The binder covered a surface of the archaeal UPF0235 protein D7H99_01040 made up of the edge of a strand near the N-terminus, one face of the C-terminal helix and the loops beside them. The first strand of the 84-residue minibinder paired with that edge, while side chains from its sheet and first helix met the target's helix.

Target sequence: MTLDGQAILHVKVHPAAKEEGIIGYNEWSGELKIAVKAIAEGGKANKALIHVISKSFNLPKEAVEITTGLKLKSKKVKLSTTDIQQIKDIIERKLA

Starting binder: MILRIAFESKNLEELIKTTRRKIKNGWNVFSFEEEEEEDEGKGEDERKYYIIFFISDVPYDEEANNKAIEFLERKLAERRARAQ

In silico complex, binder last:
């Protein structure tokens, strides 16, 4: 994490999925669709979301923070990175 | 692919540099905001942070990009004028 700031992603969570990962992107709403196996109960989906994002974007879990929508499927997630081009490249590769 | 990614920072000097670099690398700014966090005991400038909303893979928009940079530069100048 640097003092240079944080990237912000708008994410739509799909809980209780058979497979985890980045499953889509809505260009209209700007929502990155992420599936997690965990159910939407007791913060389990939030913990799984942090893990999927950390793994997908090659960031430590400490660099991933859910800041809005903790109880909602639509969330804002802050990433401690300045490289938004890498985020775009990863998303495009996963959805290719 | 058209992606929308926002970027926030409290460090105006670095945010201006980063925003210029992102624009040079093909991003356009489509919105920007000044926000304020809640924190008793901090002055106004220490509580303020700025969000730049970037969009990829759209035609270059010189006017929108310049407005964002001018906004940030004005905020930096105002902050420096208040500093002692």
């Amino acid at each position: 994490m640097t003092l240079d700031g944080q990237a912000i992603l708008h994410v739509k969570v799909h809980p209780a999925a058979k497979e985890e990962g980045i499953i889509g992107y809505n260009e209209w709403s700007g929502e990155l669709k992420i599936a997690v196996k965990a159910i939407a109960e007791g913060g389990k989906a939030n913990k799984a979301l942090i893990h999927v994002i950390s793994k997908s974007f090659n960031l430590p879990k400490e660099a991933v923070e859910i800041t809005t929508g903790l109880k909602l499927k639509s969330k804002k997630v802050k990433l401690s990175t300045t490289d938004i081009q890498q985020i775009k490249d990863i998303i495009e590769r996963k959805l290719a | 692919m058209i992606l929308r990614i926002a970027f926030e920072s409290k460090n105006l000097e670095e945010l201006i540099k980063t925003t210029r670099r992102k624009i040079k690398n093909g991003w356009n700014v489509f919105s920007f905001e000044e926000e304020e966090e809640e924190d008793e005991g901090k002055g106004e400038d220490e509580r303020k942070y700025y969000i730049i909303f970037f969009i990829s893979d759209v035609p270059y928009d010189e006017e929108a990009n310049n407005k964002a940079i001018e906004f940030l530069e004005r905020k930096l100048a105002e902050r420096r004028a208040r500093a002692q």

Every structure and binding outcome here was predicted by computer, and none was measured. Edits refer to the binder, and each design was built on and compared with the baseline, the best sequence up to that point.

## Design 1: M1W/W27D

M1W/W27D underperformed the starting binder in silico by a wide margin. The binder's N-terminal M1 had rested against target Y25 and E92, while its loop residue W27 had covered target I84 and K88 and hydrogen-bonded to Q85. The variant could not be placed reliably on the target. Aspartate may have been a poor cover for isoleucine, or tryptophan too bulky at the terminus, but the two effects could not be separated.

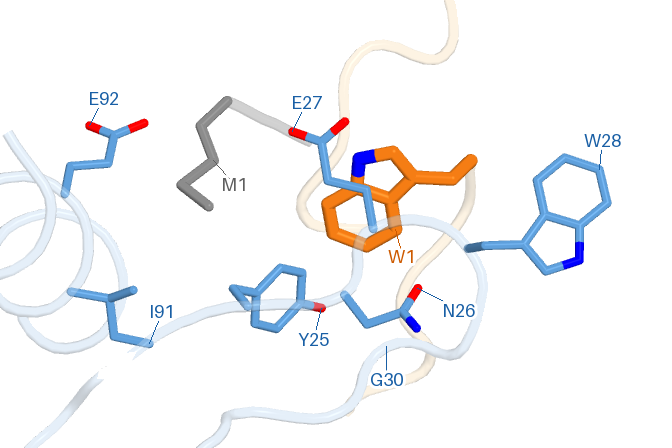
M1W, overlaid on the baseline's binding position near target Y25, E27 and E92, with the old side chain in gray, the new one in orange and target residues in blue. In every panel, a dashed line is a polar contact in that particular model; the text goes by what most predictions agree on, which may be fewer bonds.

## Design 2: S9D/N25I

With S9D/N25I, predicted binding was much weaker. Binder S9, on the first strand, had only grazed target L3, D4 and G5, and binder N25, on the first helix, had only grazed target Q85. No dependable complex emerged. An aspartate beside target D4 could have been repelled, although the isoleucine may also have contributed.

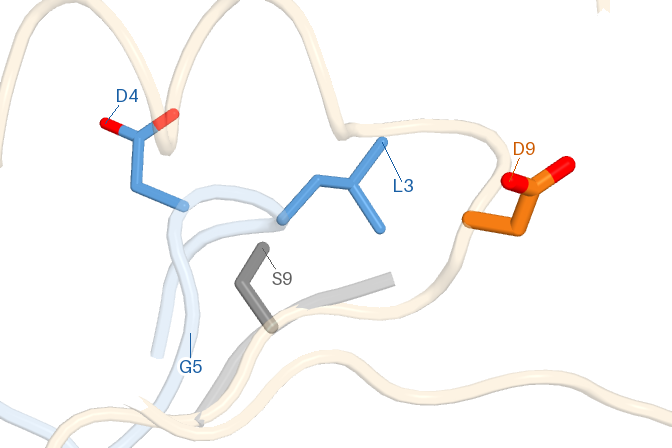
S9D, overlaid on the baseline's binding position, with target L3, D4 and G5.

## Design 3: L3D

L3D greatly underperformed in silico. The binder's leucine had extended from the first strand to target Y25, K88 and I91, and without it the binding position became uncertain. Burying a carboxylate against an aromatic ring and an isoleucine is costly, which probably outweighed any attraction to the lysine.

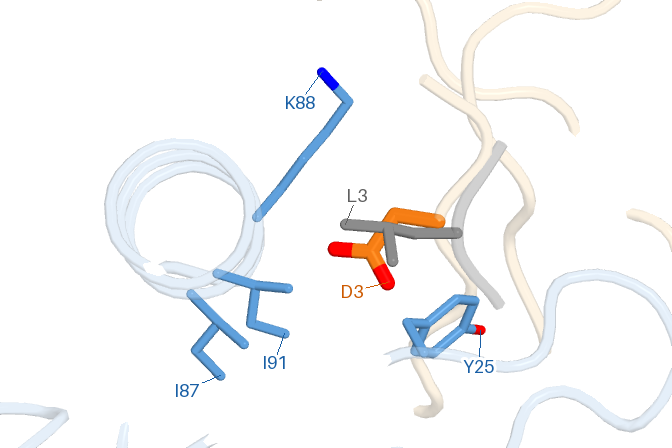
L3D, overlaid on the baseline's binding position, with target Y25, I87, K88 and I91.

## Design 4: L3E

Predicted binding was also far weaker for L3E, again with no trustworthy arrangement of the chains. Glutamate reaches one carbon further than aspartate, yet it was no substitute for leucine against target Y25, K88 and I91. Together the two acids suggested that this site needed a nonpolar side chain.

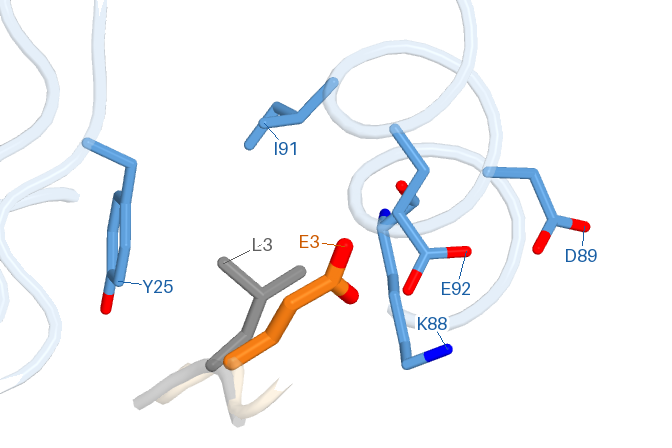
L3E, overlaid on the baseline's binding position, with target Y25, K88, I91 and E92.

## Design 5: S56Y

S56Y underperformed heavily in silico. Binder S56, on the third strand, had sat against target K88, which was also contacted by binder L3, W27 and D57. The variant had no well-defined binding position, plausibly because a tyrosine ring did not fit in such crowded surroundings.

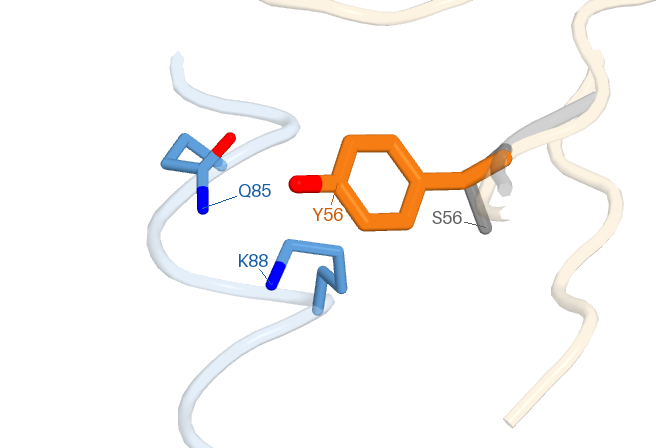
S56Y with target Q85 and K88.

## Design 6: N25E

N25E outperformed the starting binder in silico and became the baseline. Both side chains made only glancing contact with target Q85, so the contacts did not explain the gain. Glutamate generally suits a helix better than asparagine does, and it may have steadied the binder's first helix.

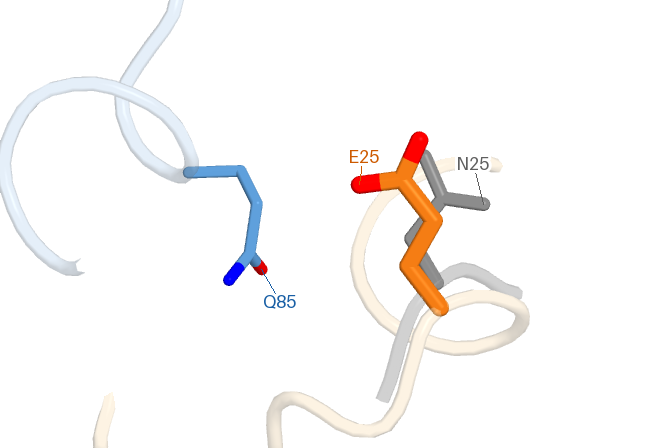
N25E with target Q85.

## Design 7: E8Y/D57N

Predicted binding became far weaker with E8Y/D57N. Binder E8, on the first strand, had lain against target I8 and formed a salt bridge with K78, while binder D57, in a loop, had formed one with target K88. The edits removed both negative charges, and the complex could no longer be modelled with confidence. Lost attraction to the lysines was a likely cause, though neither edit could be blamed individually.

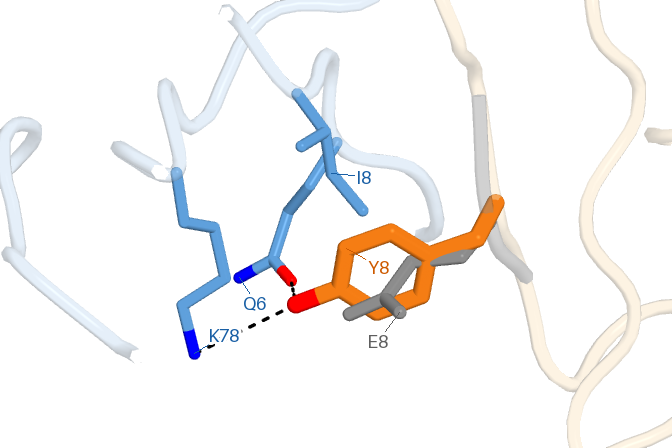
E8Y with target Q6, I8 and K78.

## Design 8: E14L

E14L performed about as well as the baseline in silico and was not kept. In the baseline, E14 of the binder's first helix had no consistent contact with the target, whereas leucine leaned on target D4. Elsewhere, binder I2 gained packing against target E27, while binder F7 and W27 lost theirs against target A7 and Q85, respectively. These changes seemed either minor or offsetting.

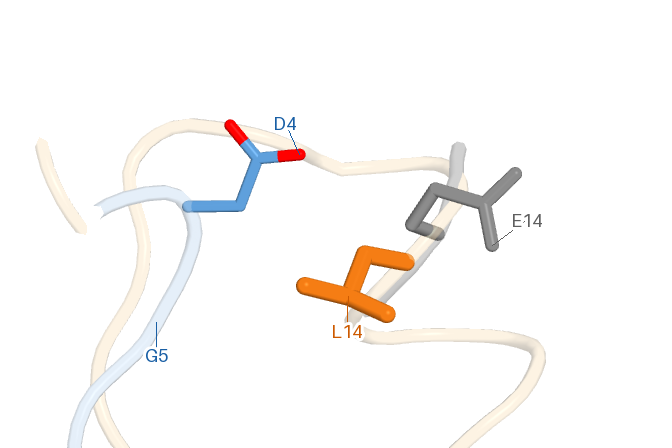
E14L with target D4 and G5.

## Design 9: E8R

E8R fell far below the baseline in predicted binding. Binder E8 had paired its backbone with target Q6 and its charge with target K78. The arginine made both its backbone pairing and its salt bridge with target D4 instead.

The strand had slid by two residues: binder A6 now paired with target Q6, and binder R4 with target I8. At the other end, binder M1 lost target E92 and binder L3 lost target Y25. Taken with E8Y/D57N, this suggested that an acid facing K78 helped hold the strands in register, and that a new salt bridge could not compensate for their displacement.

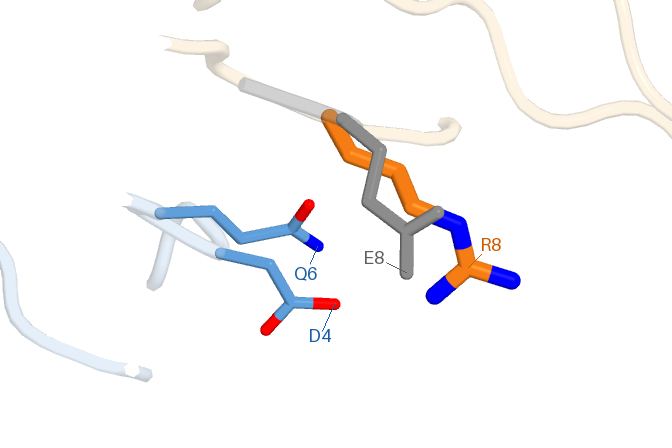
E8R with target D4 and Q6, with the old binder overlaid on the new binding position.

## Design 10: M1F/I2H

M1F/I2H underperformed the baseline in silico. At the binder's N-terminus, phenylalanine kept target Y25 and reached I91 and L95, but gave up methionine's contacts with E92. Histidine only brushed target Y25 and lacked the backbone hydrogen bond that I2 had made to target E27.

The binder shifted, bringing its F7, S9 and E14 against target L3. Meanwhile, binder L3, I5 and A6 lost their packing on target I91, I87 and I8, respectively. New contacts at the edges apparently did not repay losses in the middle, whichever edit drove the movement.

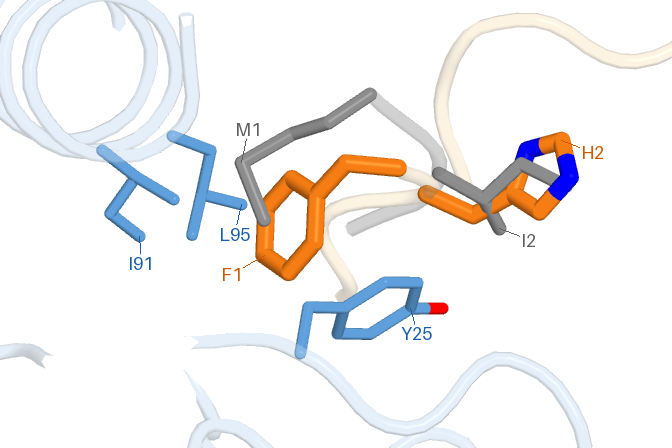
M1F/I2H with target Y25, I91 and L95, with the old binder overlaid on the new binding position.

## Design 11: F7A/S9A

For F7A/S9A, predicted binding was far weaker. Binder F7 had spread its ring from the first strand across target G5, Q6, A7 and T82, whereas S9 had made only light contact. The variant found no reliable placement. Losing the large ring was the more likely cause, although that edit was not tested alone.

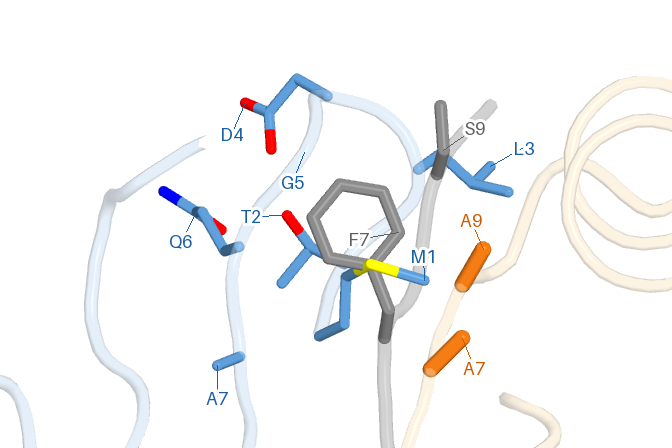
F7A/S9A with target L3, D4, G5, Q6 and A7.

## Design 12: L3V/A6V

L3V/A6V substantially underperformed in silico. Both edits lay on the binder's first strand, where L3 had met target Y25, K88 and I91, and A6 had joined target I8 through both backbone pairing and side-chain packing. One valine shortened a side chain and the other added a branch next to the paired backbones. Either could have accounted for the poorly defined complex.

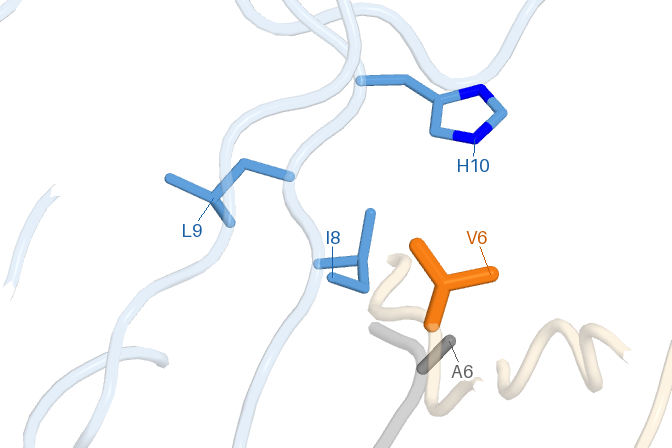
A6V with target I8, L9 and H10.

## Design 13: A6S

A6S made predicted binding much weaker. Serine retained the backbone hydrogen bonding to target I8 but lost alanine's packing against it. A hydroxyl presumably suited this nonpolar neighbor poorly. Given the earlier design containing A6V, the position appeared to want a side chain that was both small and nonpolar.

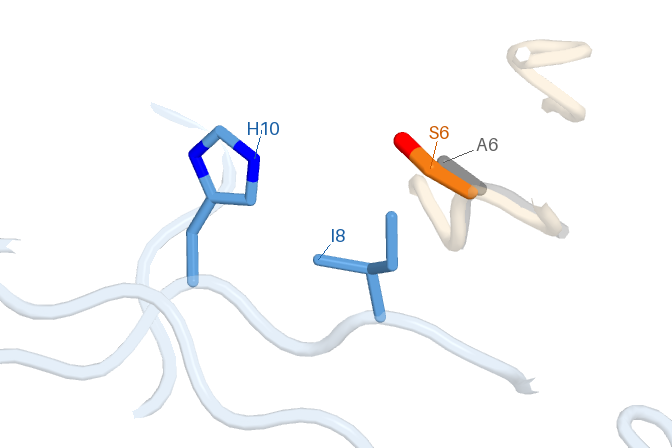
A6S with target I8 and H10.

## Design 14: I2M

In silico, I2M underperformed by a large margin. The backbone of binder I2 had hydrogen-bonded to target E27, while that of methionine bonded to target Y25 instead. The design containing I2H had also lost the E27 bond. Isoleucine's branched side chain may have held the terminus in a suitable extended shape, although the contacts alone hardly explained so large a drop.

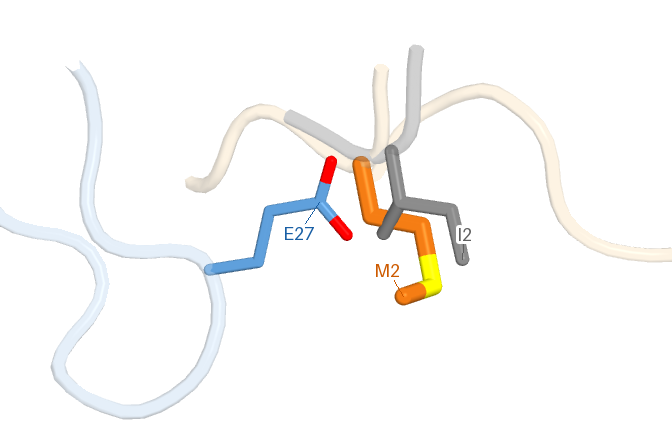
I2M with target E27.

## Design 15: R4M/E25I

R4M/E25I gave far weaker predicted binding. On the binder's first strand, methionine preserved the backbone hydrogen bond to target Y25 but lost arginine's side-chain bonds to the backbone of target E27 and W28. On the helix, isoleucine sat more fully against target Q85 than glutamate had, and binder N11 gained contact with target D4.

Releasing the target's loop may have been costly. However, the edits also removed the previously favorable glutamate, and isoleucine at position 25 had appeared in an earlier weak design, so the cause remained ambiguous.

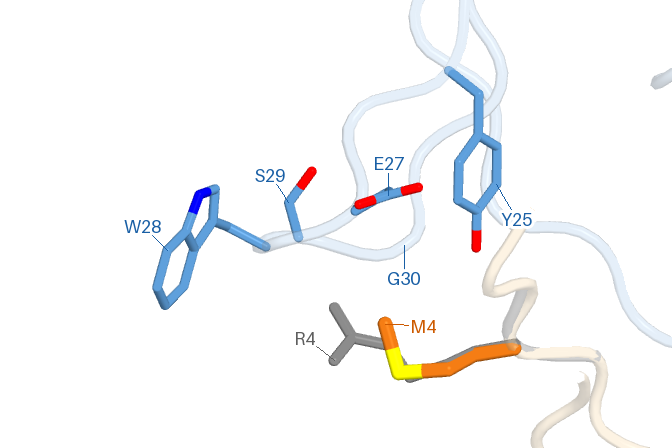
R4M with target Y25, E27, W28, S29 and G30.

## Design 16: L3V/E35K

Predicted binding was stronger with L3V/E35K, and both edits entered the baseline. Valine kept target Y25 and K88 but no longer reached I91. Position 35, on the binder's second strand, had no lasting target contact as either residue. Binder M1 and I2 gained packing against target E27, and binder R4 against target G30.

A shorter nonpolar side chain may have let the terminus settle against that loop, but an indirect effect of lysine was also possible. Valine was evidently tolerated here, which cast more suspicion on A6V in the earlier pair.

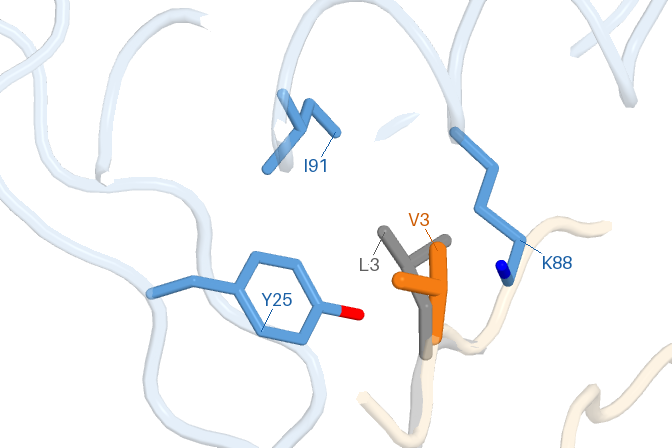
L3V with target Y25, K88 and I91.

## Design 17: K22T

K22T outperformed the baseline in silico and was kept. On the binder's first helix, threonine retained lysine's packing against target I84 but lost its hydrogen bond to the backbone of T82. Neighboring binder R21 took over, bonding to both the backbone and side chain of target T82, and binder F7 gained contact with target I84. The shorter residue may have made room for both, outweighing the lost packing of binder R4 on target G30 and binder W27 on target Q85.

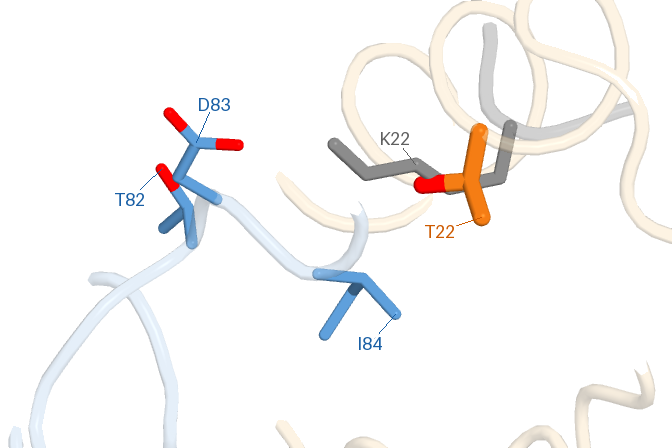
K22T with target T82, D83 and I84.

## The best design

The best design carried L3V/K22T/N25E/E35K. Its interface was modelled with confidence, and its predicted binding was far stronger than that of the starting binder.

Final binder: MIVRIAFESKNLEELIKTTRRTIKEGWNVFSFEEKEEEDEGKGEDERKYYIIFFISDVPYDEEANNKAIEFLERKLAERRARAQ

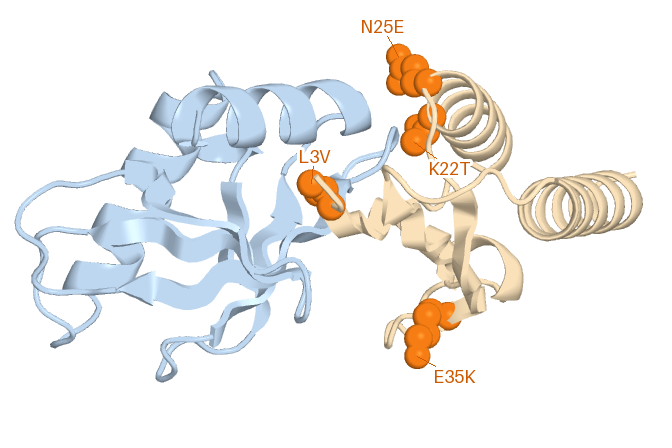
The whole final complex, with the target in pale blue, the binder in pale orange and side chains that differ from the start as orange spheres.

## What the target wanted

The predictions favored a binder strand held in register with target Q6 and I8. Along it, they favored a nonpolar residue at position 3 against target Y25 and K88, alanine at 6 against target I8, and an acid at 8 facing target K78. Isoleucine at 2 was preferred beside target E27. Binder R4 and F7 also appeared worth keeping, though they were changed only in pairs.

On the target's helix, I84 was covered by binder I5, F7, T22, W27 and F54, while K88 was met by a small residue at 56 and an acid at 57. Of these positions, only 22 and 56 were tested alone. The predictions preferred threonine to lysine at 22 and glutamate to asparagine at 25, and did not distinguish glutamate from leucine at 14.

They argued against acids at 3, a hydroxyl at 6, a positive charge at 8 and a bulky ring at 56, and against seeking new peripheral contacts at the cost of displacing the central strand.